# Tuning a nanobody against an eL8-family protein

The target was a ribosomal protein eL8/eL30/eS12/Gadd45 domain-containing protein from Bacillales.

Target sequence: MKNDQWMSLLGLAARARKMISGEELVVKEIRNGKAKLVILAQDASHNTEKKITDKCKFYKVPLFKVEDRYLLGQAIGKDARVTVAVLDEGFAKKLQTLLD

Starting nanobody, numbered sequentially: AVQLQASGGGFVQPGGSLRLSCAASGFTSDTYYIGWFRQAPGKEREFVSAIYWSDGDTYYADSVKGRFTISRDNSKNTVYLQMNSLRAEDTATYYCAASENVGTDRFREGRYRYWGQGTQVTVSS

Co-folded model of the target and the binder:
């Protein structure tokens, strides 16, 4: 399945401690230039979606959306996660090719 | 469902002007790009201009800077491309497109998920 590839790679990034999750932390890493890719669940609230998307646009951080928070949480071994930031350029570039 | 309708193409002499319109509907937020691309016969589709709906920031290909202006009318959910000082090389089918993918690569057609039908612009003596 298409989801297996990006989910597996994101899981590797999580185990390598090359990503963070949570709206506040993701915004922080976007602003300070450490976020190289942001992934956002499509079932995020309107306020969260707008905040994250506008910050990514402003700071020129690639943003990709995935189906829901349970898929995103599952990828990193958690129950649910609305958004994550990938902090490593190598992982970020590979993930972008898998997320389209 | 997101829908885009491009219009305003036509036949014009070199040095003339045209204004293209792209009517947009179906978006659930304002966090997207509307962009213009063009394709001449036998050539690859190329980026022309884009606007980010949320803040109104604009972007232009080098080949059109100073001649083309992209703008929006929030009340009509419509994006305009004002094309001045037209040249023969501007002859192409123009497409409007939309992208919810932000941050980078706003000029790459692969980032644009939604496409309108094309409108023909012909610049000839």
């Amino acid at each position: 399945m298409k989801n297996d590839q990006w989910m597996s790679l994101l899981g590797l990034a999580a185990r390598a401690r090359k990503m963070i999750s949570g709206e506040e932390l993701v915004v922080k890493e976007i602003r300070n230039g450490k976020a190289k890719l942001v992934i956002l669940a499509q079932d995020a609230s309107h306020n969260t979606e707008k905040k994250i998307t506008d910050k990514c646009k402003f700071y020129k951080v690639p943003l990709f959306k995935v189906e829901d928070r349970y898929l995103l949480g599952q990828a990193i071994g958690k129950d649910a996660r609305v958004t994550v930031a990938v902090l490593d350029e190598g992982f970020a570039k590979k993930l972008q090719t898998l997320l389209d | 469902a997101v829908q885009l309708q491009a219009s305003g193409g036509g036949f014009v002499q070199p040095g003339g002007s045209l204004r293209l319109s792209c009517a947009a509907s179906g978006f659930t937020s304002d966090t997207y790009y509307i962009g213009w691309f063009r394709q001449a016969p036998g050539k690859e589709r190329e980026f022309v201009s884009a606007i980010y709906w949320s803040d109104g920031d604009t972007y232009y290909a080098d080949s059109v800077k100073g001649r083309f202006t992209i703008s929006r009318d929030n009340s009509k959910n419509t994006v305009y491309l004002q094309m001045n000082s037209l040249r023969a090389e501007d002859t192409a089918t123009y497409y409007c497109a939309a992208s919810e993918n932000v941050g980078t690569d706003r000029f790459r057609e692969g980032r644009y998920r939604y496409w309108g039908q094309g409108t023909q612009v012909t610049v000839s003596s």

Every structure and outcome here was computed, and none was measured at the bench.

## Candidate 1: Y33G

With Y33G, the binder's predicted affinity fell far below that of the parent sequence, the best design so far. In CDR1, Y33 had only grazed target K57, yet without it the complex could not be placed reliably. So light a contact hardly explained the loss; the ring may have supported the neighbouring loops.

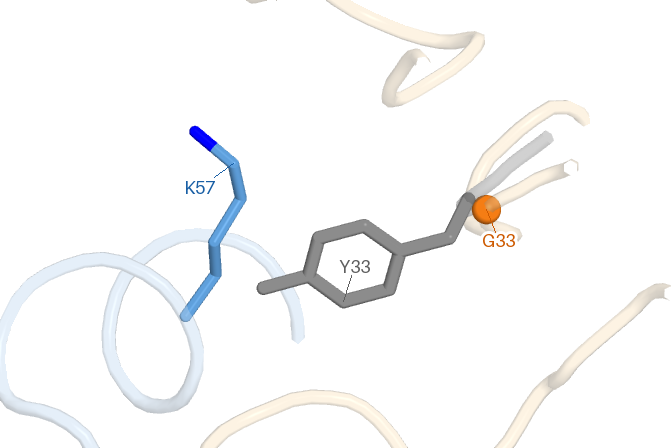
Y33G is shown near target K57, with the old side chain in gray, the new residue in orange and the target in blue. In every panel, a dashed line is a polar contact in that particular model; the text goes by what most predictions agree on, which may be fewer bonds.

## Candidate 2: Y33V/E100Q

Judged against the parent sequence, Y33V/E100Q conferred greatly diminished predicted binding. Binder Y33 had brushed target K57, and E100 in CDR3 had brushed target K65, but the variant had no convincing pose. The missing ring, the missing charge or both could have been responsible.

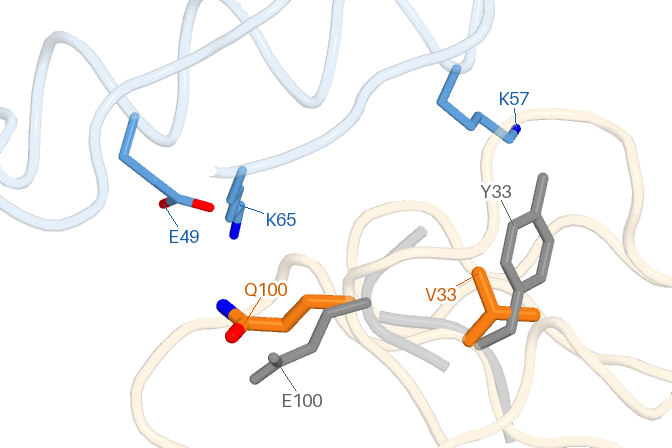
Y33V/E100Q is overlaid on the earlier pose, with target E49, K57 and K65.

## Candidate 3: S29D/Y59L

Relative to the parent sequence, S29D/Y59L seemed to leave modelled complex formation about the same, and it was not kept. In CDR1, a serine that skimmed target H46 and E49 became an aspartate near the like charge of E49. In CDR2, leucine gave up the Y59 hydrogen bond to target K57, and binder T31 also lost its bond to target E49. These changes looked unfavorable and did not explain the tolerance.

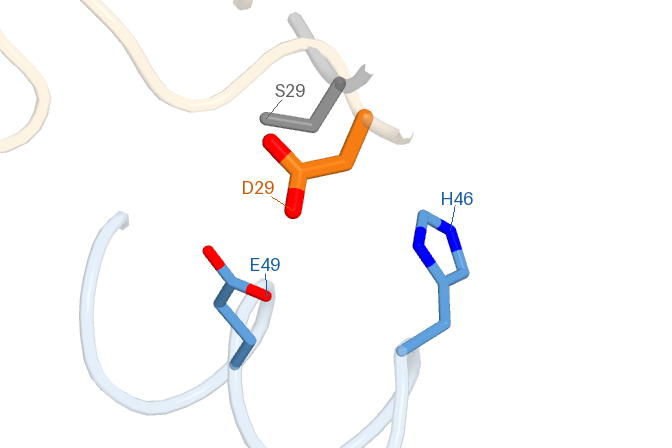
S29D is shown with target H46 and E49.

## Candidate 4: V102I

When V102I went in, the parent sequence was roughly matched in predicted binding and stayed in place. Both CDR3 residues nestled against target T53, K57 and L63, with a main-chain hydrogen bond to the L63 backbone. The extra carbon apparently fitted but added little.

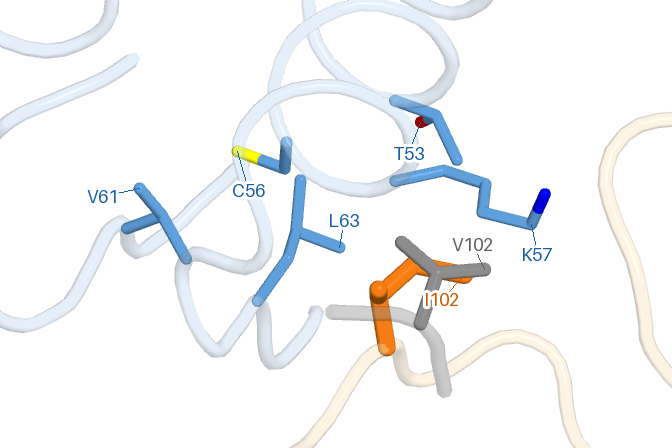
V102I is shown among target T53, C56, K57, V61 and L63.

## Candidate 5: T31N/Y33Q

Versus the parent sequence, the T31N/Y33Q variant was predicted to be much the weaker binder. In CDR1, T31 had hydrogen-bonded to target E49 and rested against K50 and T53; afterwards no dependable arrangement emerged. Asparagine may have fitted poorly, but its effect could not be separated from the loss of binder Y33.

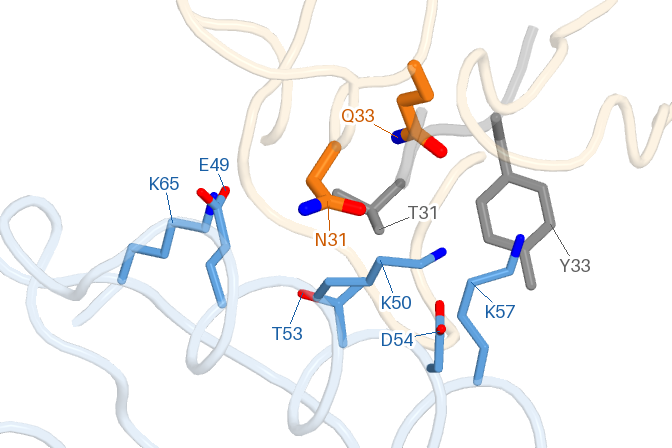
T31N/Y33Q is shown with target E49, K50, T53, D54, K57 and K65.

## Candidate 6: S29G

S29G yielded a binder expected to grip the target about as firmly as the parent sequence, which was retained. The serine's glancing contacts with target H46 and E49 disappeared, suggesting that they had contributed little.

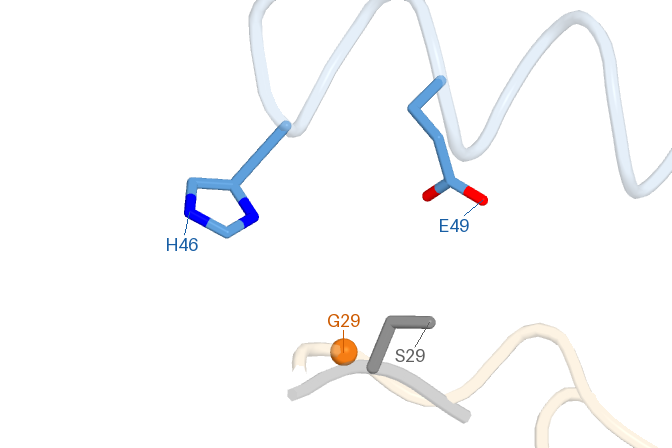
S29G is shown beside target H46 and E49.

## Candidate 7: D30Q/S54H

Once the binder carried D30Q/S54H, its predicted affinity dropped sharply. D30 in CDR1 had formed a salt bridge with target K50, while S54 in CDR2 had hydrogen-bonded to target K50 and D54. The variant's placement was uncertain. Removing the charge or crowding the serine's site with a ring could each have upset this polar network.

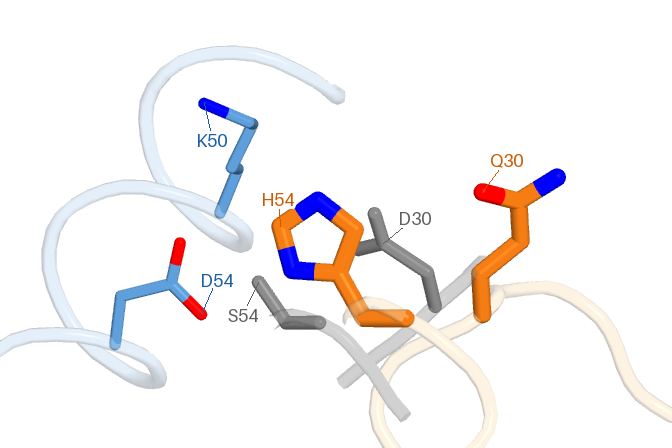
D30Q/S54H is shown with target K50 and D54.

## Candidate 8: D55G

Judged against the parent sequence, D55G conferred diminished binding in the prediction. It removed a CDR2 carboxylate that had paired with target K57, and no trustworthy pose remained. The lost salt bridge was a likely cause, though glycine may also have loosened the loop.

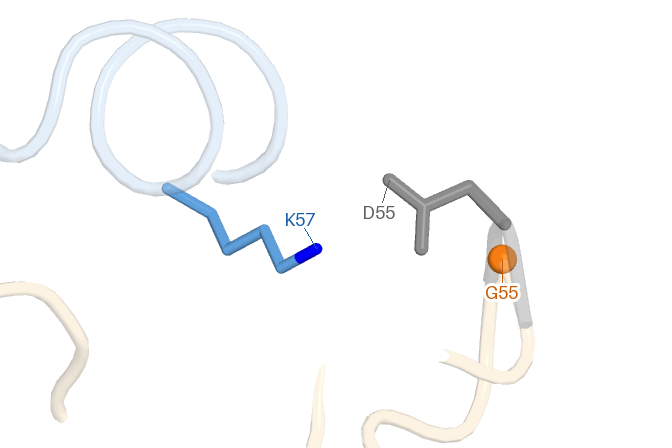
D55G is shown with target K57.

## Candidate 9: D30E/Y33V

Relative to the parent sequence, D30E/Y33V seemed to strongly disfavor modelled complex formation. Glutamate preserved the charge that had paired with target K50, on a longer arm, yet the binder found no well-defined seat. Every variant lacking binder Y33 had fared very badly, which pointed to the tyrosine without clearing D30E.

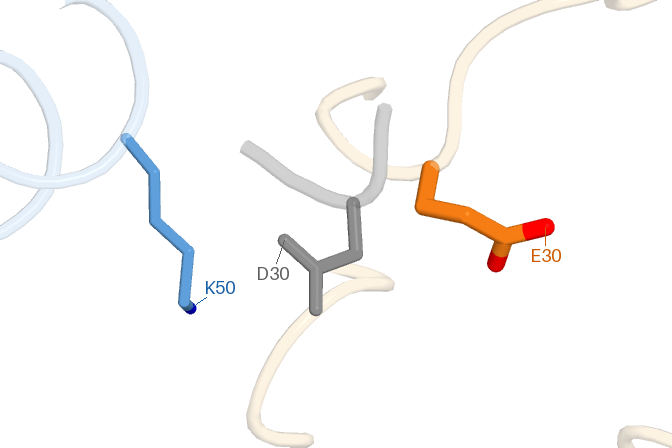
D30E is shown with target K50.

## Candidate 10: G110K

When G110K went in, the parent sequence was outperformed in predicted binding. The CDR3 glycine had made no lasting contact, whereas lysine lay against D100, the target's last residue, and formed a salt bridge with it. This probably added an anchor away from the main contact helix. G110K was carried forward.

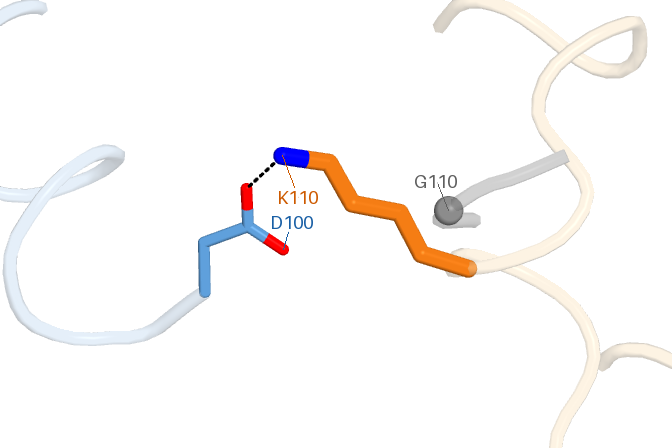
G110K is shown with target D100.

## Candidate 11: S29A/N101D

Versus the parent sequence, the S29A/N101D variant was computed to be a far weaker binder, with no reliable pose. Binder S29 had skimmed target H46 and E49, and N101 in CDR3 had lightly touched target L63 and F64. Since position 29 had tolerated other residues, the likelier cause was a new charge beside those hydrophobic side chains, though N101D was never tested alone.

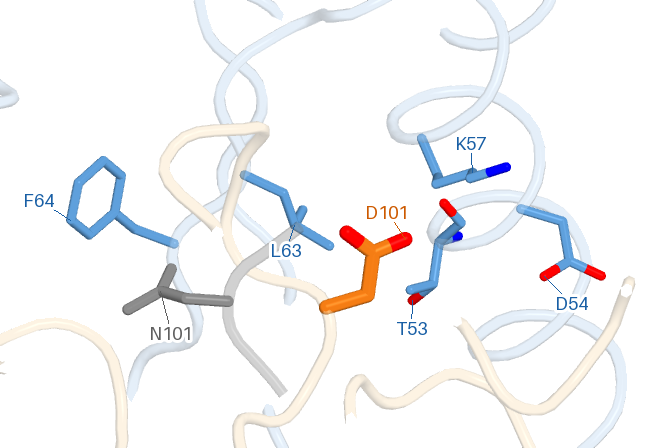
N101D is overlaid on the earlier pose, with target T53, D54, K57, L63 and F64.

## Candidate 12: R113K

R113K yielded a binder predicted to hold the target about as firmly as the parent sequence did. The CDR3 arginine had no persistent partner, and lysine kept its charge while only just reaching target Q42. The parent sequence stood.

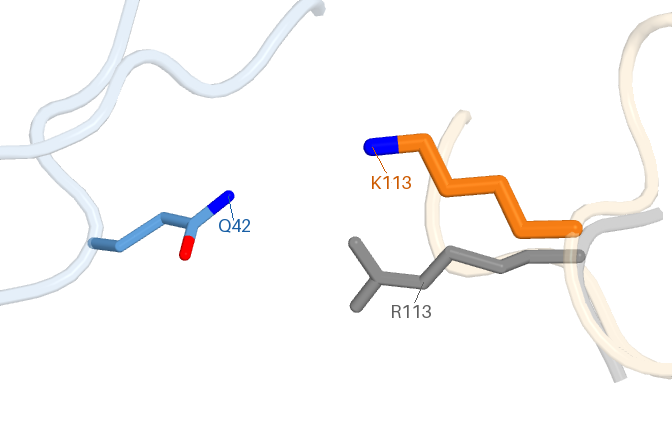
R113K is shown with target Q42.

## Candidate 13: W53E/R113K

With W53E/R113K, the binder's predicted affinity rose, and both mutations joined G110K in the parent sequence. Neither position engaged the target steadily before or after, so contacts offered no explanation. R113K alone had been neutral, implicating W53E in CDR2, by itself or in combination. An extra acid may have suited the lysine-rich target surface at a distance.

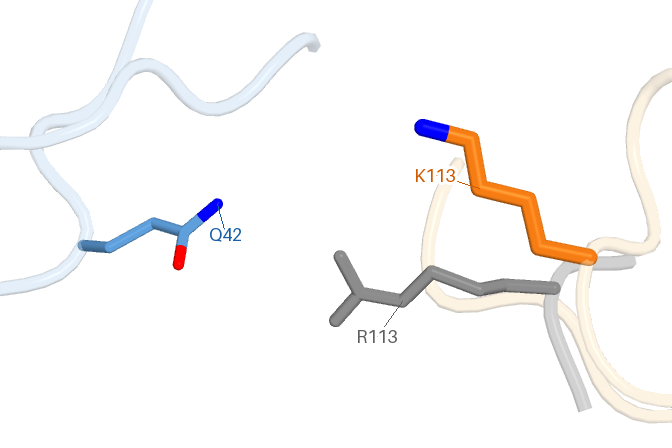
R113K is shown again with target Q42.

## Candidate 14: S29T

Judged against the parent sequence, S29T conferred no appreciable change in predicted binding and was left behind. Threonine settled against target H46 and E49, which serine had only skimmed, and hydrogen-bonded to E49. Such a bond may merely have replaced one to water, consistent with this position's indifference to glycine.

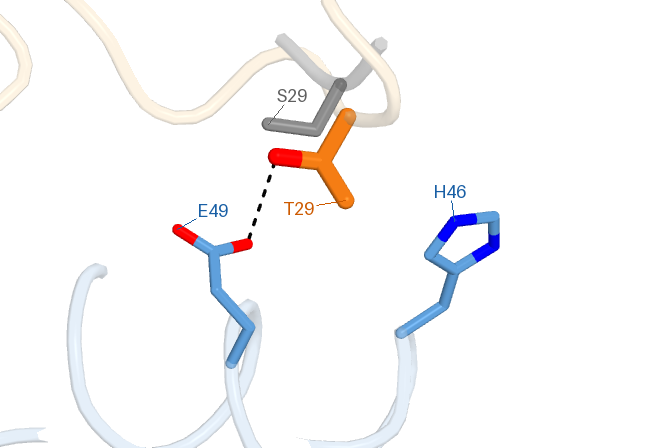
S29T is shown with target H46 and E49.

## Candidate 15: T31S

Relative to the parent sequence, T31S seemed to favor complex formation in the model, and it was kept. Threonine had hydrogen-bonded to target E49 and leaned on K50 and T53; serine stayed against T53 but bonded to target D54. Binder Y33 now pressed against target K57. Dropping the methyl group perhaps let CDR1 settle better, even though binder D30 and E100 came near the like charges of target D54 and E49, respectively.

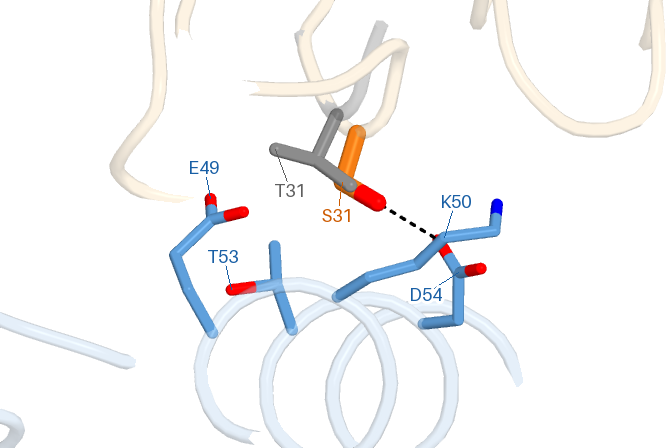
T31S is shown with target E49, K50, T53 and D54.

## Candidate 16: T104W

When T104W went in, the parent sequence remained the better predicted binder. In CDR3, threonine had grazed target K60 and P62, while tryptophan lay against P62 and Q96. The fuller contact did not explain the decline; the bulky ring may have strained the loop.

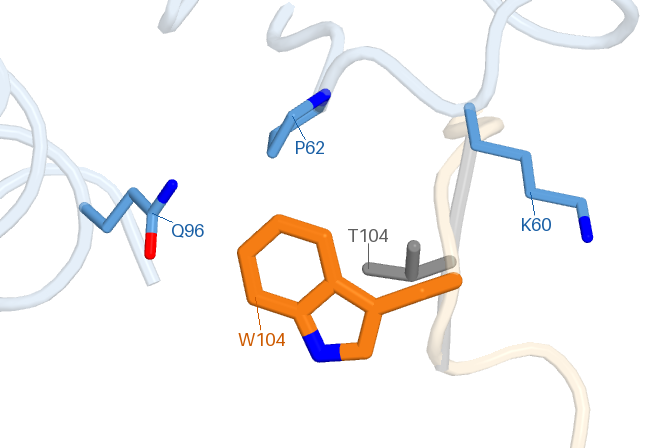
T104W is shown with target K60, P62 and Q96.

## The resulting design

The best design carried T31S/W53E/G110K/R113K. It was predicted to bind far better than the starting nanobody, with moderate confidence in the modelled interface.

Final sequence: AVQLQASGGGFVQPGGSLRLSCAASGFTSDSYYIGWFRQAPGKEREFVSAIYESDGDTYYADSVKGRFTISRDNSKNTVYLQMNSLRAEDTATYYCAASENVGTDRFREKRYKYWGQGTQVTVSS

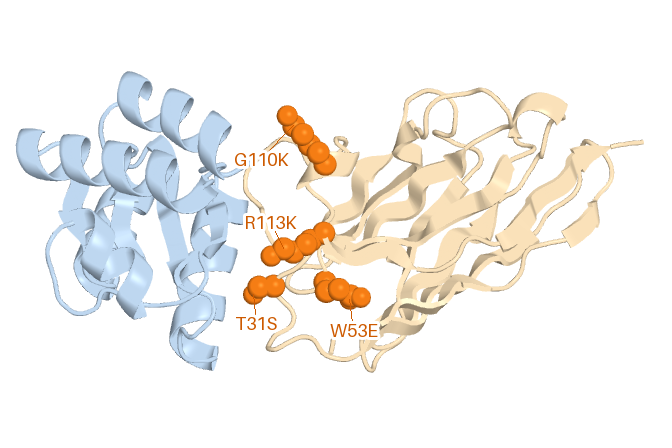
The whole final complex is shown with the target in pale blue, the binder in pale orange and the mutated side chains as orange spheres.

## What the target wanted

The predictions favored acids, hydroxyls and tyrosines facing the target helix from H46 to K57. Target K57 was the hub, forming salt bridges with binder D55 and D57 and meeting binder Y33, Y52 and Y59. Binder D30 paired with target K50, while the small hydroxyl residues S31 and S54 on the binder bonded to target D54.

In CDR3, the models favored valine or isoleucine at 102 against target T53, K57 and L63, and lysine at 110 to join binder R111 at target D100. Neutral binder N101 lay against target F64, and binder E100 paired with target K65. Outside the direct contacts, glutamate at binder position 53 appeared helpful, at least alongside K113.

On the binder, the predictions argued against replacing Y33, reducing D55 to glycine or putting tryptophan at 104. Paired mutations also cautioned, less directly, against an acid at 101 and against disturbing D30 and S54 together. Nothing tried at position 29 brought a predicted gain, even when it added contacts.